Researcher: The target is ribosome silencing factor from Bacillota, with this sequence: MKKEFHDKNDLILKVADDKLAKDITILEMDPGRGICDYFIIMTGRNKNHTQAIADAIEDALYENEIPPLRKDGFREGSWILLDCGETLVHIFTSDQRDFYNLEGLWSKETKDKEGQEKEETEE

The starting design is a 75-residue minibinder: SLTNKEKFRIEWQKLLTKVYDMVQENPGLSLDEFEKLFSKRFDEIVKKYGMTEAEATAPRARLMTVLRIIYKNNQ

Here is the predicted structure of the unmutated complex.
């Protein structure tokens, strides 16, 4: 028995919640972006906590035979990326999450606003 | 009014949103060529807004990671 794609996201969310990750958010990515289907974004209290969350998620994915393809930023800890294929997991400290604002950047609502602004600037 | 850090973040975000379009519009460029292009543009915004090397390390690495993912997915 293998995990389905929706089961992978559910597993990540459950593990993150069990590890007390905060403000766990799923973003459905615009199909035209070419990067992945989902971002899962969450906050750890500090760099050690982000590392612990990442380790727990990685361990759970390994246990279910769907390990991450790559891990980036783990050693530094303020912004850890787990490339899980169609899902990218972002684990931030609070200040780094606020600073980079990936939610605002890749939200479908932001895309609609950008289109309206373009219409205003054309003659 | 925006601080230099906020201006840097906005320009970095613009650079991120250009990755997909640049890869699609330039199918003849290699990953190495894209990495040089985006690294140069990233270095320009670092210098423009006075970001330290410590401040630039994470956003540089993530820009390159996003570039590699998008490039791979579009081959």
């Amino acid at each position: 028995m293998k995990k389905e794609f929706h089961d992978k996201n559910d597993l990540i969310l459950k593990v993150a919640d069990d590890k007390l990750a905060k403000d766990i958010t799923i973003l459905e990515m615009d199909p035209g972006r070419g990067i992945c289907d989902y971002f899962i974004i969450m906050t750890g209290r500090n760099k050690n906590h982000t590392q612990a969350i990442a380790d727990a998620i990685e361990d759970a994915l390994y246990e279910n035979e769907i390990p991450p393809l790559r891990k980036d930023g783990f050693r530094e800890g303020s912004w850890i990326l787990l490339d899980c294929g169609e899902t990218l997991v972002h684990i931030f400290t609070s200040d780094q999450r606020d600073f980079y604002n990936l939610e605002g950047l890749w939200s479908k609502e932001t895309k609609d606003k950008e289109g309206q602004e373009k219409e205003e600037t054309e003659e | 009014s925006l601080t230099n850090k906020e201006k840097f973040r906005i320009e970095w975000q613009k650079l991120l949103t250009k990755v997909y379009d640049m890869v699609q519009e330039n199918p003849g460029l290699s990953l190495d060529e894209f990495e040089k292009l985006f690294s140069k543009r990233f270095d320009e915004i670092v210098k423009k807004y006075g970001m330290t090397e410590a401040e630039a390390t994470a956003p540089r690495a993530r820009l390159m990671t996003v570039l590699r993912i998008i490039y791979k997915n579009n081959q």

Where does it sit on the target?

Modeller: All the structures and effects on binding here are computed predictions, not measurements. Binder helix 1 lies against the target's helical residues Phe99, Tyr100, Leu105 and Trp106. Binder helix 3 crosses the strands carrying Asp72, Trp79 and Leu81 and reaches the loop around Ile35. Each design is compared with the incumbent, the best one up to that point.

Researcher: Does I69N, in helix 3, reduce the binder's affinity for the target?

Modeller: Yes, predicted affinity drops. Binder Ile69 rests against target Ile35, Asp83 and Leu88. The asparagine design has no reliable pose, so I can only infer that this arrangement of the interface depends on the isoleucine's packing.

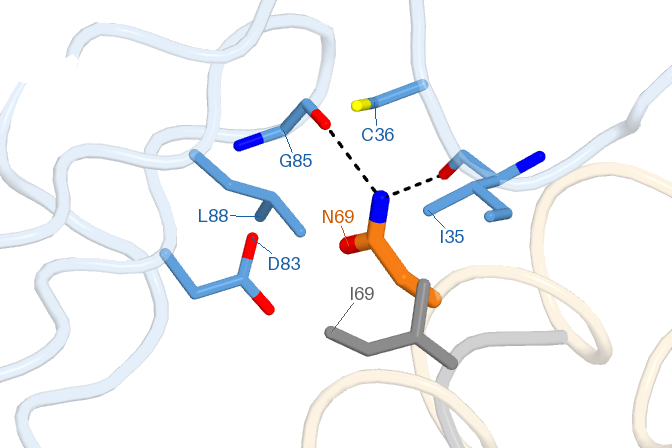
I69N near target Ile35, Asp83 and Leu88, with the old side chain gray, the new one orange and target residues blue. Only one of the repeated predictions is pictured each time, with dashes for its possible hydrogen bonds; a bond that most other predictions lack is treated as absent in the text.

Researcher: Would you tag P59I, also in helix 3, as better, worse or a tie?

Modeller: Worse, by prediction. Binder Pro59 touches the ring of target Tyr100. Where isoleucine would sit is uncertain, but proline's compact ring may suit that aromatic surface better than a branched chain.

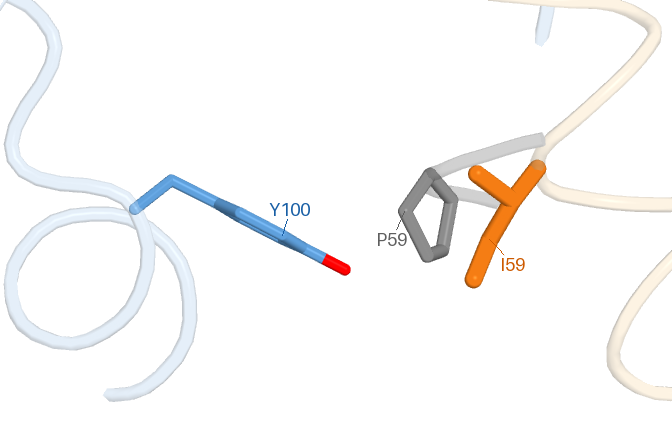
P59I beside target Tyr100.

Researcher: Which binds more strongly, T65W or the incumbent?

Modeller: The incumbent, by a wide predicted margin. Binder Thr65, in helix 3, hydrogen-bonds to target Asp72 and touches Leu81. The new design cannot be placed with confidence; an indole is probably too large for this spot against the strands.

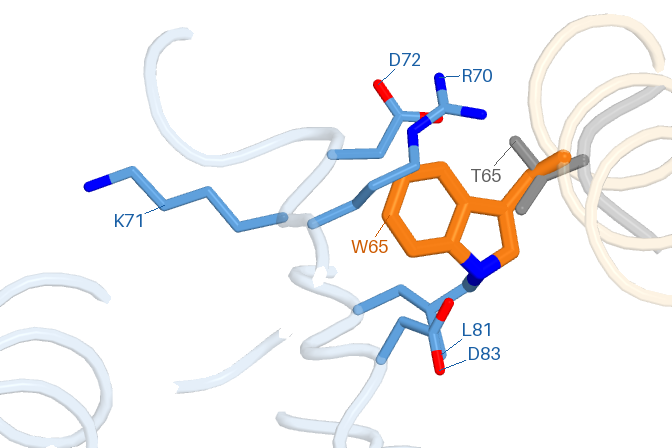
T65W with target Arg70, Asp72 and Leu81.

Researcher: Does T17E, in helix 1, weaken the interaction?

Modeller: Yes, the modelled interaction is weaker. Binder Thr17 lies against target Leu105. No dependable geometry emerges for glutamate, though a charge beside that hydrophobic side chain is a plausible cost.

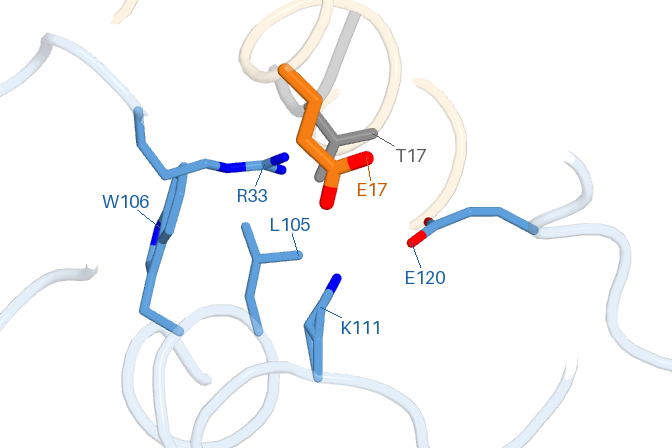
T17E with target Arg33, Leu105 and Trp106.

Researcher: Does Q13L, a turn earlier, lower affinity?

Modeller: Yes, it is predicted to. Binder Gln13 touches target Leu105 and hydrogen-bonds to the backbone of Tyr100. A leucine side chain cannot make that bond, which may explain the loss, although its pose is unresolved.

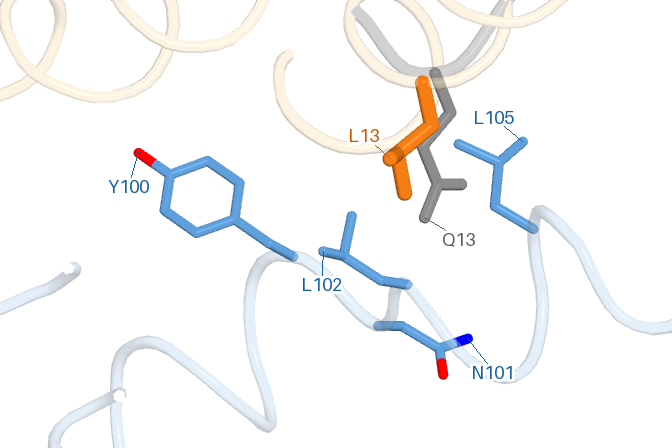
Q13L, laid onto the earlier design's pose, near target Tyr100 and Leu105.

Researcher: Is T65K better, worse or a tie?

Modeller: Far worse in the prediction. Lysine could in principle pair with target Asp72, the threonine's hydrogen-bond partner, but no trustworthy pose supports that. Together with the tryptophan result, this suggests that long or bulky side chains fit poorly here.

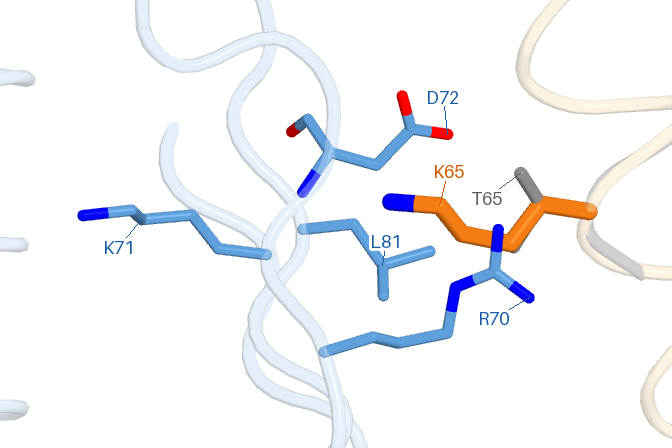
T65K, laid onto the earlier design's pose, near target Arg70, Asp72 and Leu81.

Researcher: How does R62T, in helix 3, rank against the incumbent?

Modeller: It is predicted to bind more strongly, and becomes the incumbent. Binder Arg62 forms a salt bridge with target Asp72, hydrogen-bonds to the backbone of Trp79, and packs against both and Leu81. Threonine keeps only the Trp79 packing, and binder Thr65 loses its bond to Asp72. In exchange, binder Ala58 and Pro59 now meet Trp79, and binder Ala61 meets Asp72. The shorter side chain seems to let the helix settle against the strands, outweighing the lost polar bonds.

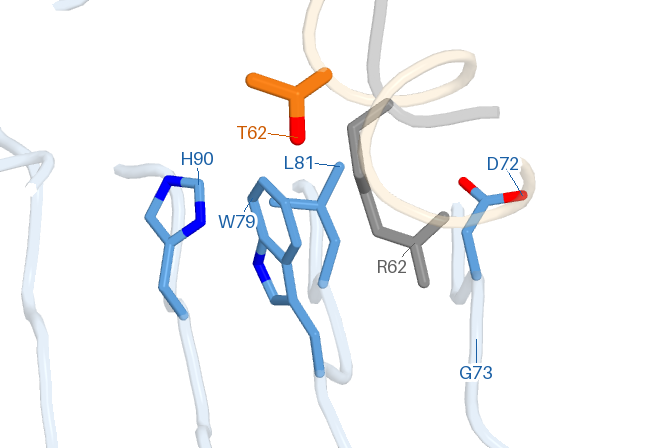
R62T with target Asp72, Trp79 and Leu81.

Researcher: With R62T in place, does I69N weaken the interaction?

Modeller: No, the predicted interaction tightens, making R62T/I69N the incumbent. Here binder Ile69 touches target Ile35 and Leu88. Asparagine gives up Leu88 but stays against Ile35 and hydrogen-bonds to its backbone. The same substitution hurts the starting design, so its value depends on position 62, perhaps because a reseated helix brings the amide within bonding reach of the loop.

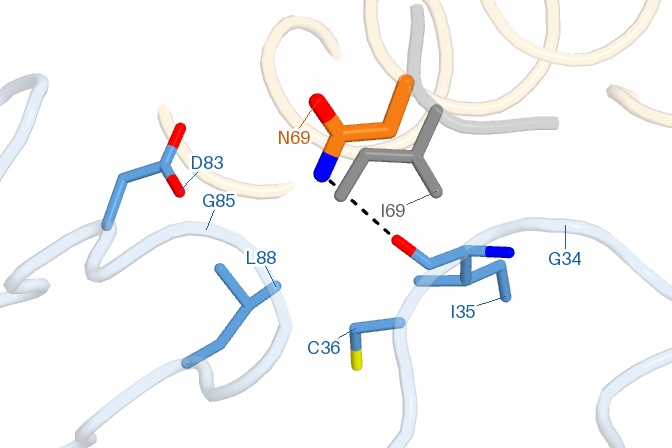
I69N with target Gly34, Ile35 and Leu88.

Researcher: Does A58I, in helix 3, reduce affinity?

Modeller: Yes, computed affinity falls. Binder Ala58 touches only target Trp79, while isoleucine also reaches Asp72, Ile80 and Leu81. However, binder Asn73, at the far end of the helix, loses its packing against target Gly34. The extra bulk may tilt the helix, so more local contact need not help.

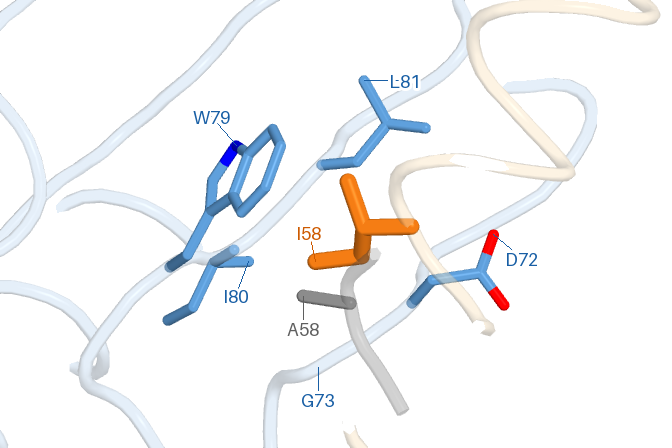
A58I with target Asp72, Trp79, Ile80 and Leu81.

Researcher: Better, worse or a tie for N69D?

Modeller: Much worse, as modelled. Binder Asn69 bonds to the backbone of target Ile35, whereas aspartate only grazes Ile35, Cys36 and Gly85. The two are similar in shape, so the likely cause is the loss of a hydrogen-bond donor, the added negative charge, or both.

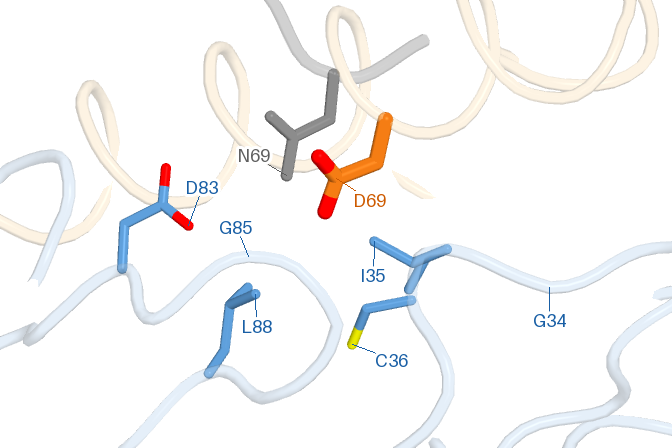
N69D with target Ile35, Cys36 and Gly85.

Researcher: Between A58F and the incumbent, which is stronger?

Modeller: The incumbent is predicted to be far stronger. Binder Ala58 sits against target Trp79, and phenylalanine yields no convincing pose. As with isoleucine, I infer there is little room for more than a methyl group.

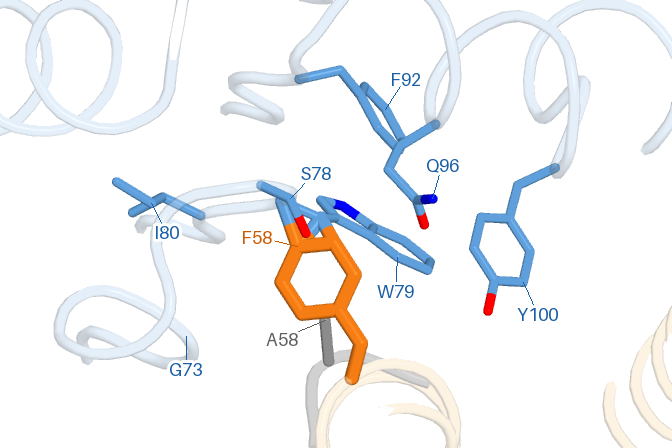
A58F with target Trp79, Phe92 and Tyr100.

Researcher: Does R9I, in helix 1, loosen the interaction?

Modeller: Yes, the predicted weakening is large. Binder Arg9 packs against target Phe99 and Tyr100 and hydrogen-bonds to the Phe99 backbone. Isoleucine still touches both aromatics but loses the bond, which suggests that hydrophobic contact alone is insufficient here.

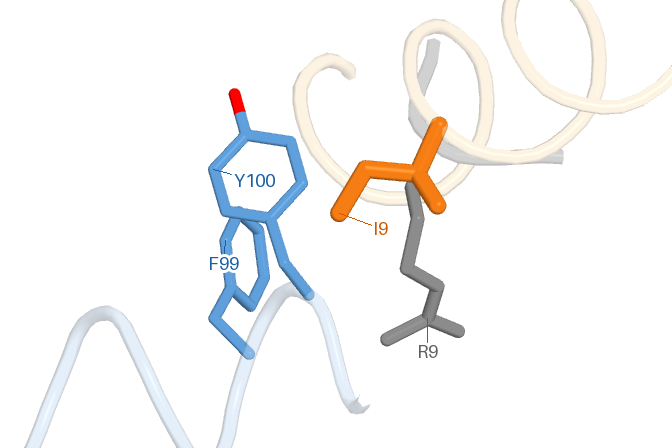
R9I beside target Phe99 and Tyr100.

Researcher: Does I70D, late in helix 3, cost affinity?

Modeller: Yes, predicted affinity falls sharply. Binder Ile70 makes a hydrophobic contact with target Ile35. Aspartate stays in touch and even adds a hydrogen bond to that residue's backbone, but this probably cannot repay the cost of stripping water from a carboxylate beside a nonpolar side chain.

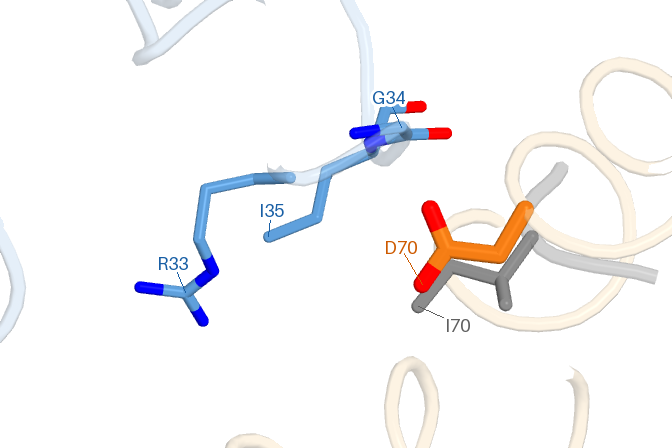
I70D with target Arg33, Gly34 and Ile35.

Researcher: Which tag fits W12I, in helix 1: better, worse or tie?

Modeller: Worse, and by a large computed margin. Binder Trp12 spans target Trp79, Tyr100 and Leu102, joining the strand and helical parts of the site. Isoleucine holds no consistent contact with the target, presumably because it lacks the indole's reach and breadth.

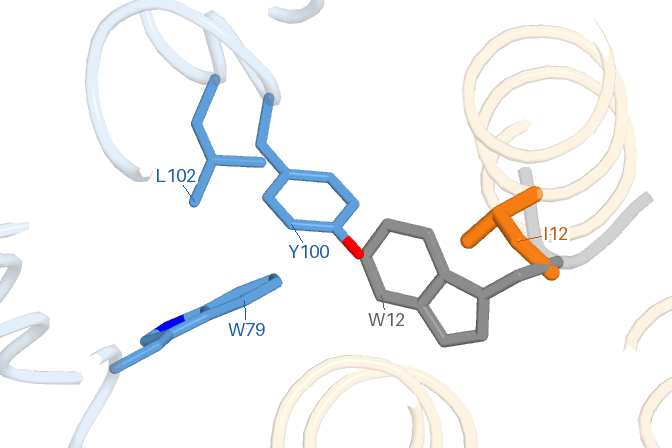
W12I with target Trp79, Tyr100 and Leu102.

Researcher: Where does N73I, at the end of helix 3, rank against the incumbent?

Modeller: The incumbent is expected to bind more strongly. Binder Asn73 touches target Gly34 and hydrogen-bonds to its backbone; isoleucine keeps the contact without the bond. Glycine offers essentially only backbone, so a polar partner probably suits it better.

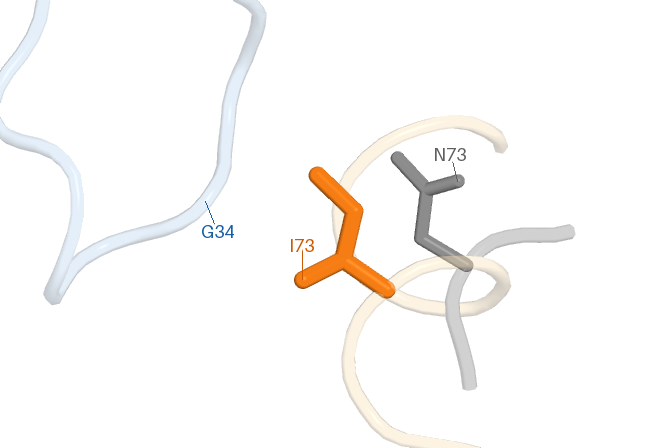
N73I beside target Gly34.

Researcher: Does A61Y, in helix 3, weaken binding?

Modeller: Yes, modelled binding is weaker. Binder Ala61 touches target Asp72, and tyrosine keeps that contact while adding Leu81. The contacts do not explain the loss, though the ring might hinder a close approach of the helix.

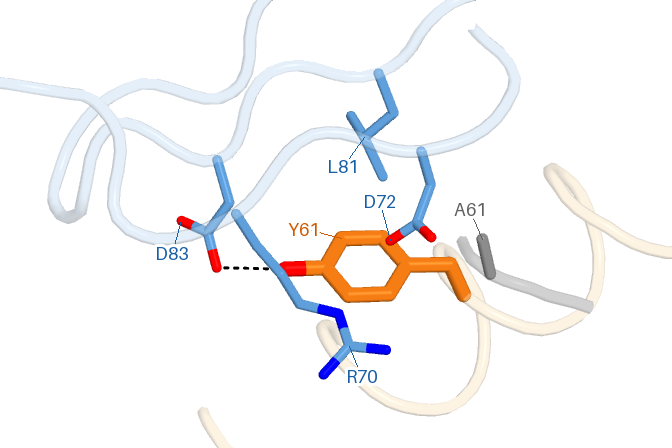
A61Y with target Asp72 and Leu81.

Researcher: Does R9F reduce affinity?

Modeller: Yes, greatly, according to the prediction. Phenylalanine might seem a natural partner for target Phe99 and Tyr100, but the design has no well-defined pose. Like isoleucine, it cannot reproduce binder Arg9's bond to the Phe99 backbone, a plausible reason for both losses.

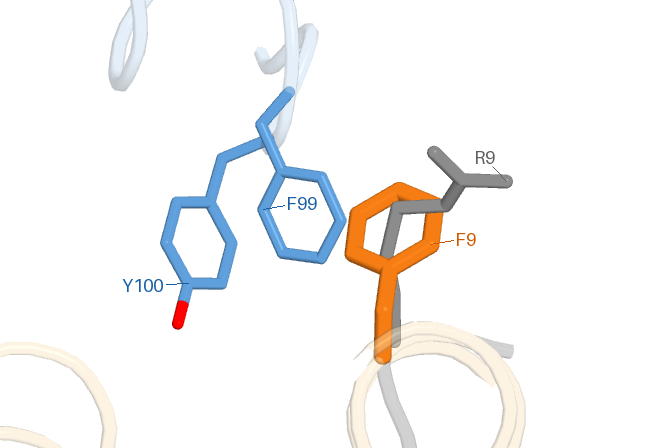
R9F beside target Phe99 and Tyr100.

Researcher: Does T57V, early in helix 3, come out better, worse or tied?

Modeller: Better in the prediction, so it is carried forward. Binder Thr57 only brushes target Gly73, while valine rests against Glu76 in the same loop. Exchanging a hydroxyl for a methyl barely alters the size, and may give a better match to the glutamate's nonpolar stem.

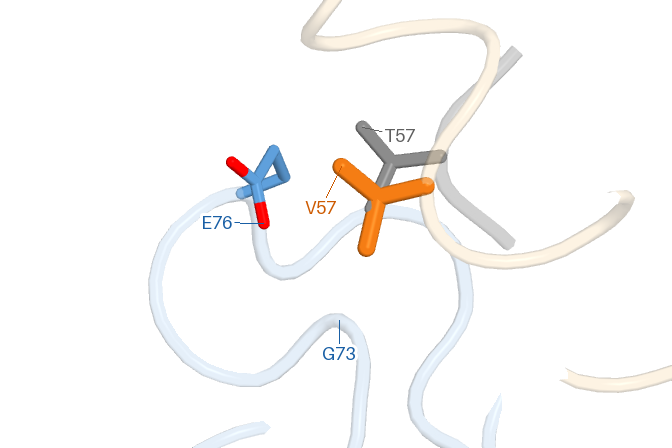
T57V with target Gly73 and Glu76.

Researcher: Which design is best overall?

Modeller: T57V/R62T/I69N, which has a confidently modelled interface and is predicted to bind far better than the start. Its sequence is: SLTNKEKFRIEWQKLLTKVYDMVQENPGLSLDEFEKLFSKRFDEIVKKYGMTEAEAVAPRATLMTVLRNIYKNNQ

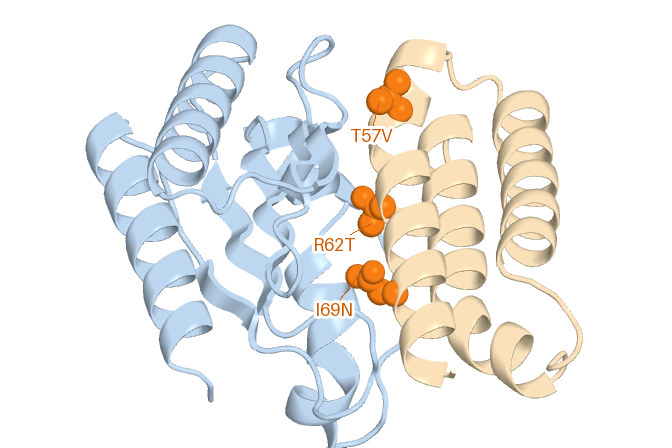
The final complex, with the target pale blue, the binder pale orange and the side chains changed by T57V/R62T/I69N as orange spheres.

Researcher: What does this target want from a binder?

Modeller: On binder helix 1, the predictions favor a broad aromatic at Trp12 to span target Trp79, Tyr100 and Leu102, and arginine at position 9 to combine packing with a bond to the target's Phe99 backbone. In the starting design, they also prefer binder Gln13 to leucine and Thr17 to glutamate.

Where helix 3 crosses the target's strands, they favor compact side chains: binder Ala58, Pro59, Ala61, Thr62 and Thr65, with Val57 against the neighboring loop. At the target's Gly34 and Ile35, they favor hydrophobic Ile70 on the binder, flanked by the neutral amides Asn69 and Asn73, although Asn69 helps only once Thr62 is present.

They disfavor bulk at binder positions 58, 61 and 65, aspartate at 69 or 70, a smaller aliphatic residue in place of Trp12, and hydrophobic replacements at 9, 13 and 73. Across the strands, a close fit of the whole helix appears to count for more than an individual salt bridge.